The target is a DUF86 domain-containing protein from Ignavibacteria.

Target sequence: MSKRDWKILFEDILDSIYKIDNYTKGIDFETFKSNSMLIDAVVRNIEIIGEASSKIPDEIKNNFSEVPWVKLKGIRNRIVHDYFGVDVEIIWKIIEKDLVELKQQIEIALKN

Starting antibody Fv, numbered sequentially along each chain: VH: QITLKESGPTLVKPTQTLTLTCTVSGFSLTSSDVHWIRQPPGKALEWLGVINQSGETKYNAAFMSRLTITKDNSKNQVVLTMNNMDPVDTATYYCARTEIFYGFLDYWGQGTLVTVSS VL: DIQMTQSPSSLSASVGDRVTITCKASQDIEDDVAWYQQKPGKAPKLLIYDAKNRATGVPDRFSGSGYGTDFTFTISSLQPEDIATYFCQQYYTTQTTFGQGTKLEIK

Predicted structure:
Amino acid sequence: MSKRDWKILFEDILDSIYKIDNYTKGIDFETFKSNSMLIDAVVRNIEIIGEASSKIPDEIKNNFSEVPWVKLKGIRNRIVHDYFGVDVEIIWKIIEKDLVELKQQIEIALKN
Amino acid sequence: QITLKESGPTLVKPTQTLTLTCTVSGFSLTSSDVHWIRQPPGKALEWLGVINQSGETKYNAAFMSRLTITKDNSKNQVVLTMNNMDPVDTATYYCARTEIFYGFLDYWGQGTLVTVSS
Amino acid sequence: DIQMTQSPSSLSASVGDRVTITCKASQDIEDDVAWYQQKPGKAPKLLIYDAKNRATGVPDRFSGSGYGTDFTFTISSLQPEDIATYFCQQYYTTQTTFGQGTKLEIK
């Protein structure tokens, strides 16, 4: 995979994080919890993040070890494959903490 | 020092209810899932069920009519209750954990052998 | 439910041999496969997760591969302490399932 190809995938990840940030800006958990359309939009963008991440080769991931690749796969699997249904408290914790950390690491990686 | 330890009776009579307690240390039940798995002597592992971080449960369809998993986060305990025990339920019972975002079982208890006989 | 069909059910090999064990999933499970070692009288121990990643402290001779439905676990040079039963596990869904196990013996 060329340097240009993996940067596109990193940009796709970042774009979906920006969308989640925009959708949830100024919103507290109680408002998020009660808005099923907002929850669906966030879930959709987490799925996009996971799909883009899965296309990045291990060789590239090894060069960016500060990015939490294993956790990111786990987050997507929890949301997509979990038979408990959508766990809104987990999604909110992902937004507040895990996506903030991911965003910072992807932004660092894209600066070269 | 992540540990899980199963405790409870080692001998149960047919038709009785089995209660096993998994006591955990070194991690929080609010950030992990805990599974119960059993292994009949000389046989394969059988998944029984799981309780997630928020207290929701999922059971193997073959056992779901007899099985209850509960937990107490403040006591670091996960409890398996299995009704109407039969000699075929003789097995070593394990609890094991998955971190909230992972599916693999990174830490297992030592297991406890439960014998079901008259 | 997702079935994990493991083969062979038993295997005998000499020290230094390359050992290969396979699991086949009844549907596409991506790389959501773990491999466990269980020595007699002990709990299973995680060796490989996400099909190919070694768990912390697992020797280099243990490896895994696969994606989709077909998964392979390899011991590159069998050691005497590797006598155990080995299991695969799928965790593509919450209702996880295990392969039936492969009992490994040293000739």

All structures and binding effects described here are computed predictions, and none has been measured.

The first variant combines heavy S32N with light D32N and T94G, and it is predicted to bind better than the starting design. Light N32 keeps the hydrogen bond to target N77 but, being neutral, gives up the salt bridge with target K73. Light T94 lies against target Y83 and F84 and hydrogen-bonds to the Y83 backbone, whereas glycine only grazes Y83. Heavy position 32 has no steady contact before or after, and heavy Y102 gains packing against target K71. With mostly lost contacts, the improvement has no clear explanation. This variant becomes the parent sequence.

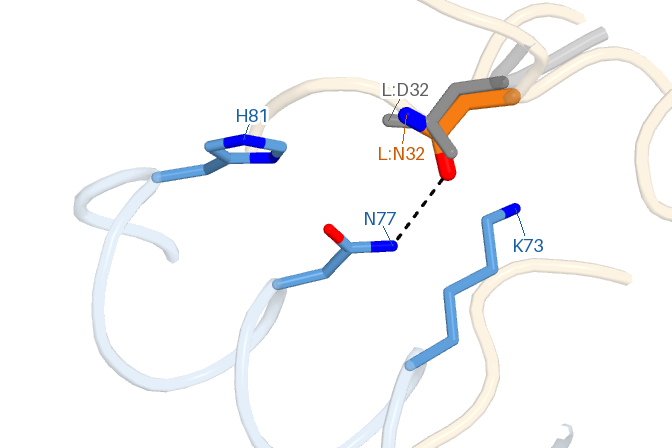
Light D32N is shown near target K73, N77 and H81, with the old side chain gray, the new one orange and target residues blue. Only one of the repeated predictions is pictured each time, with dashes for its possible hydrogen bonds; the text goes by what most predictions agree on, which may be fewer bonds.

Heavy S31R, V50I and S54T with light G94N give a variant predicted to bind worse than the parent sequence. Heavy positions 50 and 54 keep much the same contacts. Heavy R31 brushes target K93, bringing two positive charges together, and light N94 settles against target Y83. Either repulsion or crowding could be responsible, and the parent sequence stays.

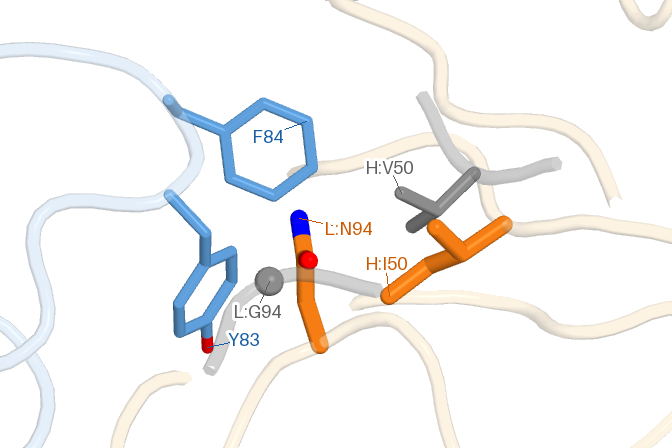
Light G94N and heavy V50I are shown with target Y83 and F84.

With heavy E56S and light K52R, predicted binding is about the same. Serine removes a negative charge near target D87 but also loses the glutamate's packing against target F84, so the effects may cancel. Light R52 preserves the salt bridge with target D58. Neither substitution is kept.

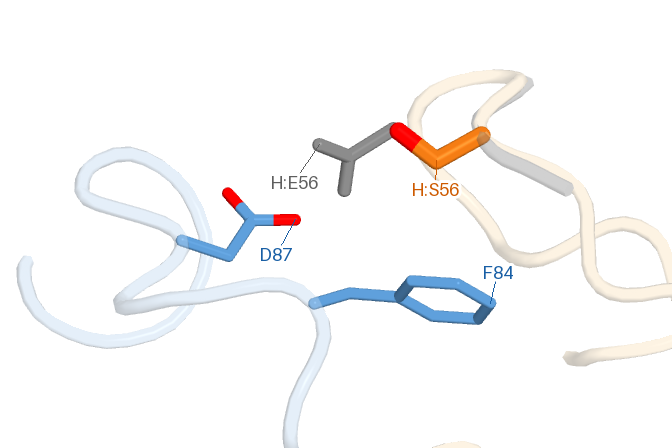
Heavy E56S is shown with target F84 and D87.

Pairing heavy E56Y with light Y92V leaves predicted binding essentially unchanged. Heavy Y56 rests against target F84 and D87 without the clash of charges. Light V92 still contacts target H81 but lacks the backbone hydrogen bond to it. New hydrogen bonds elsewhere, to target K73, D87 and E89, bring no net benefit, and the parent sequence is retained.

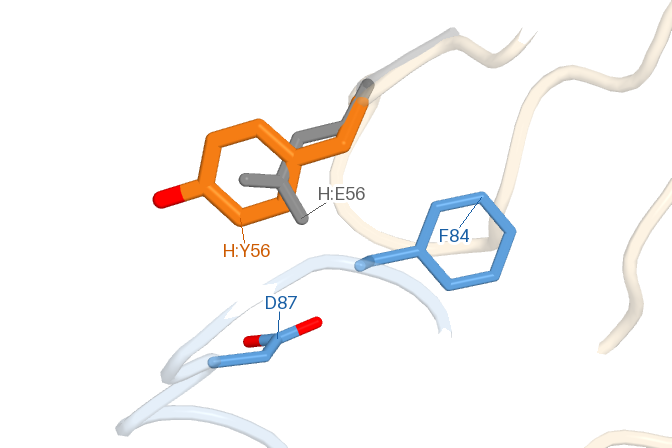
Heavy E56Y appears beside target F84 and D87.

A variant carrying light K52S, Y92K and G94L is predicted to bind far worse. Serine loses the salt bridge with target D58, and lysine replaces the packing and backbone hydrogen bond at target H81 with a glancing contact. Leucine does fit against target Y83 and F84, and light N32 gains a hydrogen bond to target K73. The losses may outweigh these gains, or bulk at light 94 may itself be a burden. The variant is discarded.

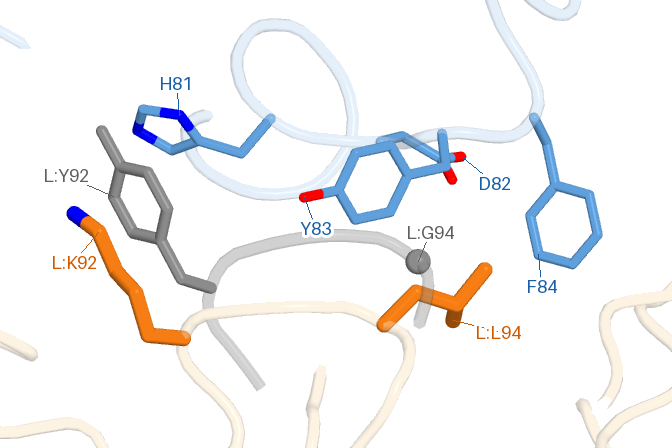
Light G94L and Y92K are shown with target H81, D82, Y83 and F84.

Heavy Y102F together with light N32G is predicted to bind about as well as the parent sequence, which stays in place. Phenylalanine keeps the packing against target V70 and K71 and adds G74, suggesting that the ring matters more than the hydroxyl. Light G32 loses the hydrogen bond to target N77, so a gain and a loss could also be masking each other.

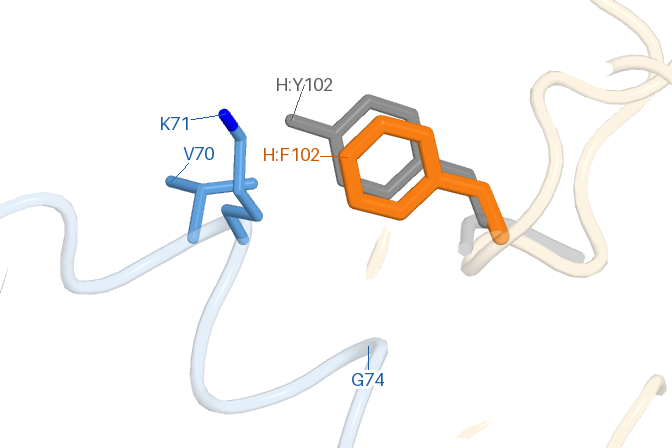
Heavy Y102F is shown with target V70, K71 and G74.

When heavy Y102L accompanies light T93L, the antibody is predicted to bind worse. Heavy L102 reaches target V70 but no longer K71, perhaps because a branched side chain cannot span the surface that a flat ring covers. The light chain gains packing from L93, Y49 and Q95 onto target H81, V70 and Y83, respectively. More contacts need not make a better interface, and both substitutions are dropped.

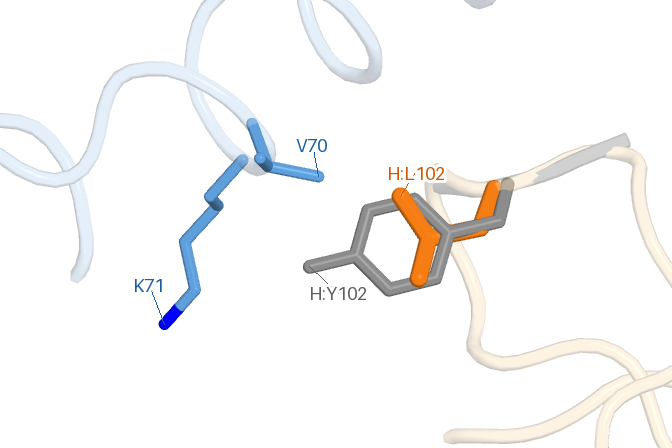
Heavy Y102L appears beside target V70 and K71.

The variant with heavy S54K, F101N and Y102I plus light G94H is predicted to bind far worse and is set aside. No reliable bound arrangement emerges, so only the old contacts offer clues. In the parent sequence, heavy F101 nestles among target K71, G74, I75, R78 and I94, with heavy Y102 alongside on V70 and K71. Removing both rings, one for a small polar amide, plausibly undoes this hydrophobic packing.

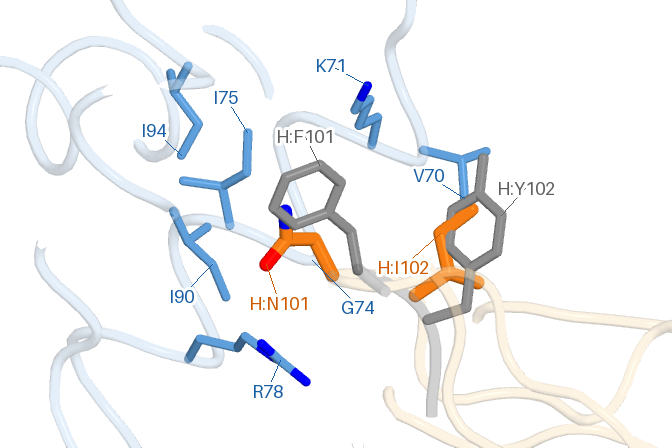
Heavy F101N and Y102I are shown with target V70, K71, G74, I75, R78, I90 and I94.

Heavy S31E, D33E, Q53H and G103P together yield a variant predicted to bind better. Heavy E33 keeps the salt bridge with target R78 on a longer side chain, and heavy E31 brings a complementary charge just within reach of target K93. Heavy H53 retains packing against target I90, though here it lacks the glutamine's hydrogen bonds to R78 and D87. Heavy P103 skims target Y83 and may stiffen the CDR-H3 loop. Heavy I100 also gains packing against target R78, as does light Y49 against target V70. No single substitution can be credited, and all four enter the parent sequence.

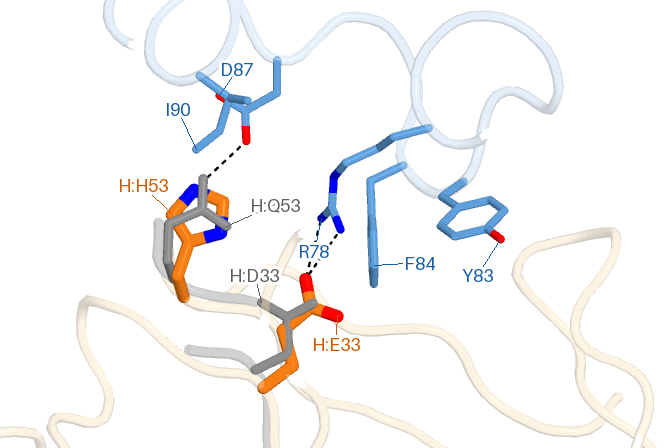
Heavy Q53H and D33E are shown with target R78, Y83, F84, D87 and I90.

With heavy E33L and F101Y, the antibody is predicted to bind far worse. Leucine cannot form the salt bridge with target R78. Heavy Y101 gains a hydrogen bond to target D98 but no longer lies against R78. That arginine thus loses both a charge partner and a packing partner, a likely source of the decline. The parent sequence stands.

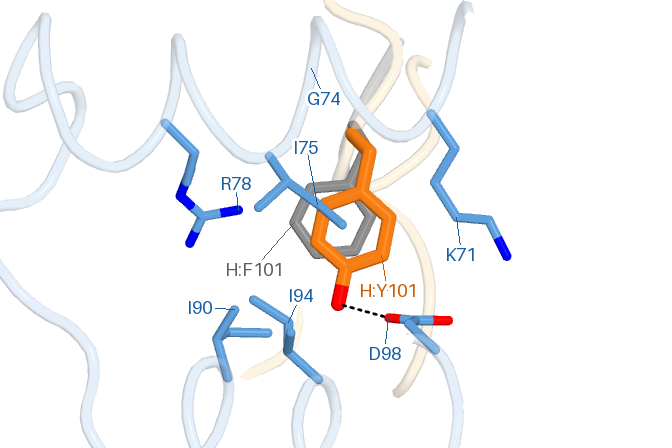
Heavy F101Y is shown with target K71, G74, I75, R78, I90, I94 and D98.

Combining heavy F101E with light E30L produces a variant predicted to bind far worse, with no dependable model of the complex. Glutamate would put a charge among target I75, I90 and I94, where shedding its water should be costly. Leucine also cannot replace the salt bridge from light E30 to target R76. Neither is carried forward.

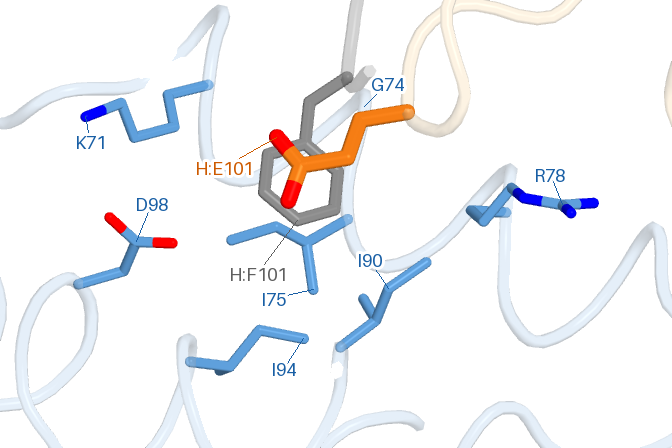
Heavy F101E appears with target K71, G74, I75, R78, I90, I94 and D98.

Heavy I100V and F101A, joined by light Y91L and Y92D, give a variant that is predicted to bind far worse and is rejected. Its placement on the target is uncertain. Alanine is nonpolar but would leave most of the phenylalanine's space empty. The other substitutions may also disturb contacts, since heavy I100 holds target R78 and I90, and the light tyrosines engage target H81 and Y83.

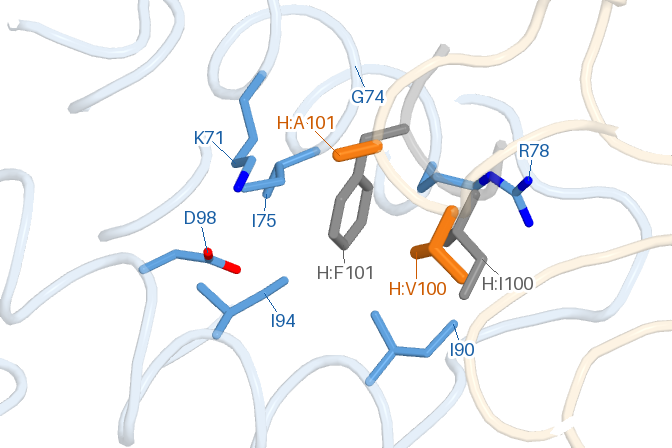
Heavy F101A and I100V are shown with target K71, G74, I75, R78, I90, I94 and D98.

A variant with heavy P103V and light G94Y is predicted to bind far worse. Both new side chains press against target Y83, which their predecessors only graze. Meanwhile, heavy I100 and F101 lose their packing against target R78, and light D50 loses its salt bridge with target K73. Extra bulk around Y83 may shift the antibody away from more valuable contacts. The parent sequence is unchanged.

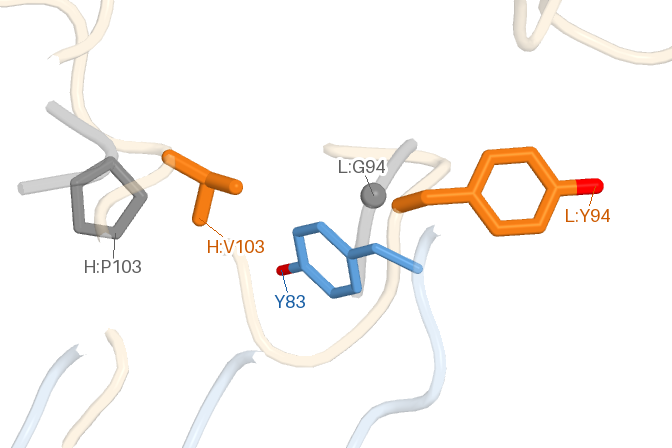
Light G94Y and heavy P103V are shown with target Y83.

Given heavy N52S and F104W, the antibody is predicted to bind better. Heavy S52 keeps the contact with target F84, while the larger ring system of heavy W104 reaches target V70, where phenylalanine has no steady contact. Heavy E56 also no longer sits close to the like charge of target D87. Added hydrophobic packing and eased repulsion could each contribute, and both substitutions join the parent sequence.

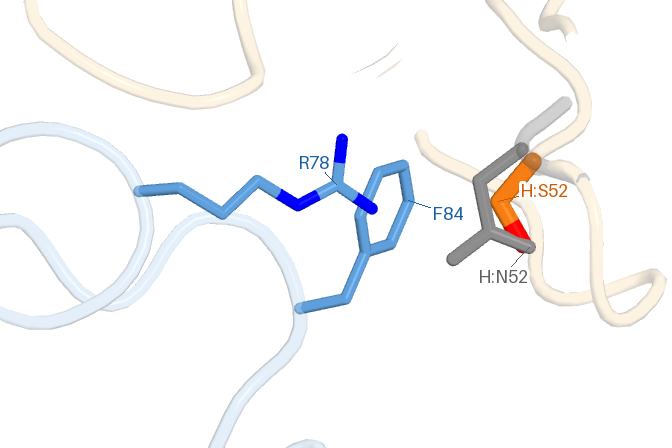
Heavy N52S appears beside target R78 and F84.

Heavy F101Y and P103M with light E30H and T93D make a variant predicted to bind far worse. Heavy Y101 again trades packing against target R78 for a hydrogen bond to D98, and heavy I100 loses its R78 packing too. Light H30 forfeits the salt bridge with target R76, and light N32 its hydrogen bond to target N77. Heavy M103 stays against target Y83, which light D93 only brushes. The losses along target R76 to R78 probably explain the result, and nothing is kept.

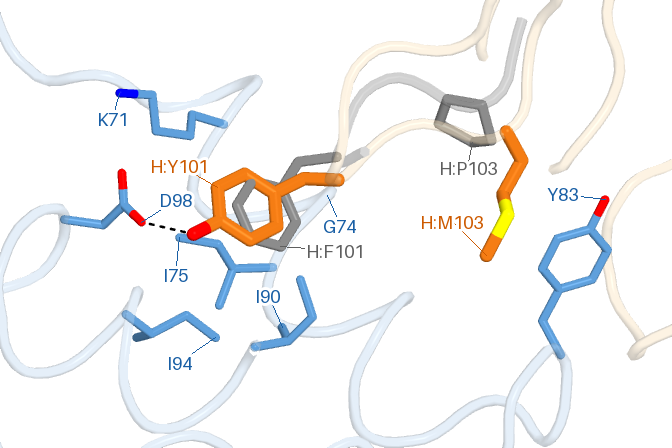
Heavy F101Y and P103M are shown with target K71, G74, I75, Y83, I90, I94 and D98.

The combination of heavy F101M and Y102T with light G94A is predicted to bind worse. Flexible, hydrophobic methionine retains target K71, G74, I75 and I94 but misses R78 and I90. Threonine loses target K71 and scarcely reaches V70. Light A94 meets target Y83, while heavy K58 loses its hydrogen bond to that residue's backbone, hinting that even a methyl group may intrude here. The parent sequence is retained.

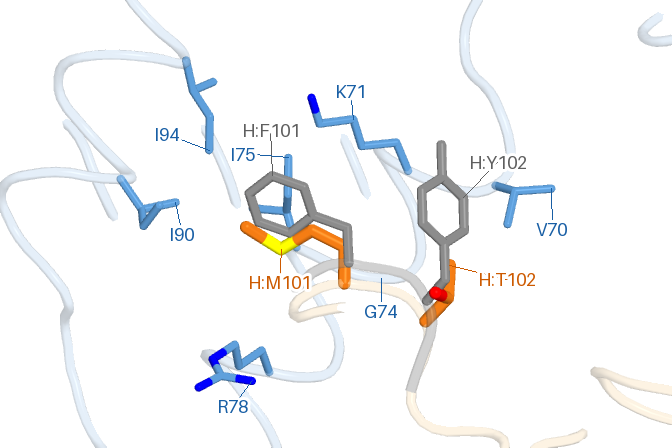
Heavy F101M and Y102T are shown with target V70, K71, G74, I75, R78, I90 and I94.

The best design overall carries heavy S31E, S32N, D33E, N52S, Q53H, G103P and F104W, with light D32N and T94G. It is predicted to bind far better than the starting antibody, and its interface is modelled with confidence. In this model, heavy E31 forms a salt bridge with target K93, and heavy H53 hydrogen-bonds to target D87.

Final sequence: VH: QITLKESGPTLVKPTQTLTLTCTVSGFSLTENEVHWIRQPPGKALEWLGVISHSGETKYNAAFMSRLTITKDNSKNQVVLTMNNMDPVDTATYYCARTEIFYPWLDYWGQGTLVTVSS VL: DIQMTQSPSSLSASVGDRVTITCKASQDIEDNVAWYQQKPGKAPKLLIYDAKNRATGVPDRFSGSGYGTDFTFTISSLQPEDIATYFCQQYYTGQTTFGQGTKLEIK

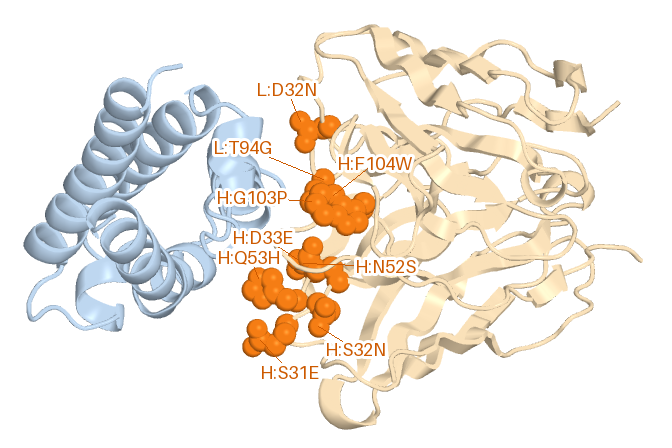
The whole final complex is shown with the target pale blue, the antibody pale orange and side chains that differ from the start as orange spheres.

Against this target, the predictions favor a hydrophobic heavy CDR-H3 lying on the helices. Heavy 101 is best as phenylalanine, among target I75, R78, I90 and I94. Every variant replacing it is predicted to bind worse, even with tyrosine, though each also carries other substitutions. Heavy I100 supports it at target R78 and I90. An aromatic ring at heavy 102 covers target V70 and K71, and tryptophan at heavy 104 adds to the packing at V70.

Around this core, the favored designs match the target's charges. Acidic side chains at heavy 31 and 33 meet target K93 and R78, light E30 meets target R76, and light D31 and D50 meet target K73. Lysine or arginine at light 52 pairs with target D58. Along the target's loop, heavy V50, S52, E56 and K58 gather around F84, while light Y91 and Y92 make backbone hydrogen bonds to Y83 and H81. Heavy 56 and light 32 appear tolerant of change.

Near target Y83, the predictions favor glycine at light 94 and proline at heavy 103, although neither is tested alone. They argue against adding bulk there, stripping the rings from heavy 101 and 102, removing the salt bridges to target R76 and R78, or gaining a new contact at the expense of packing against R78.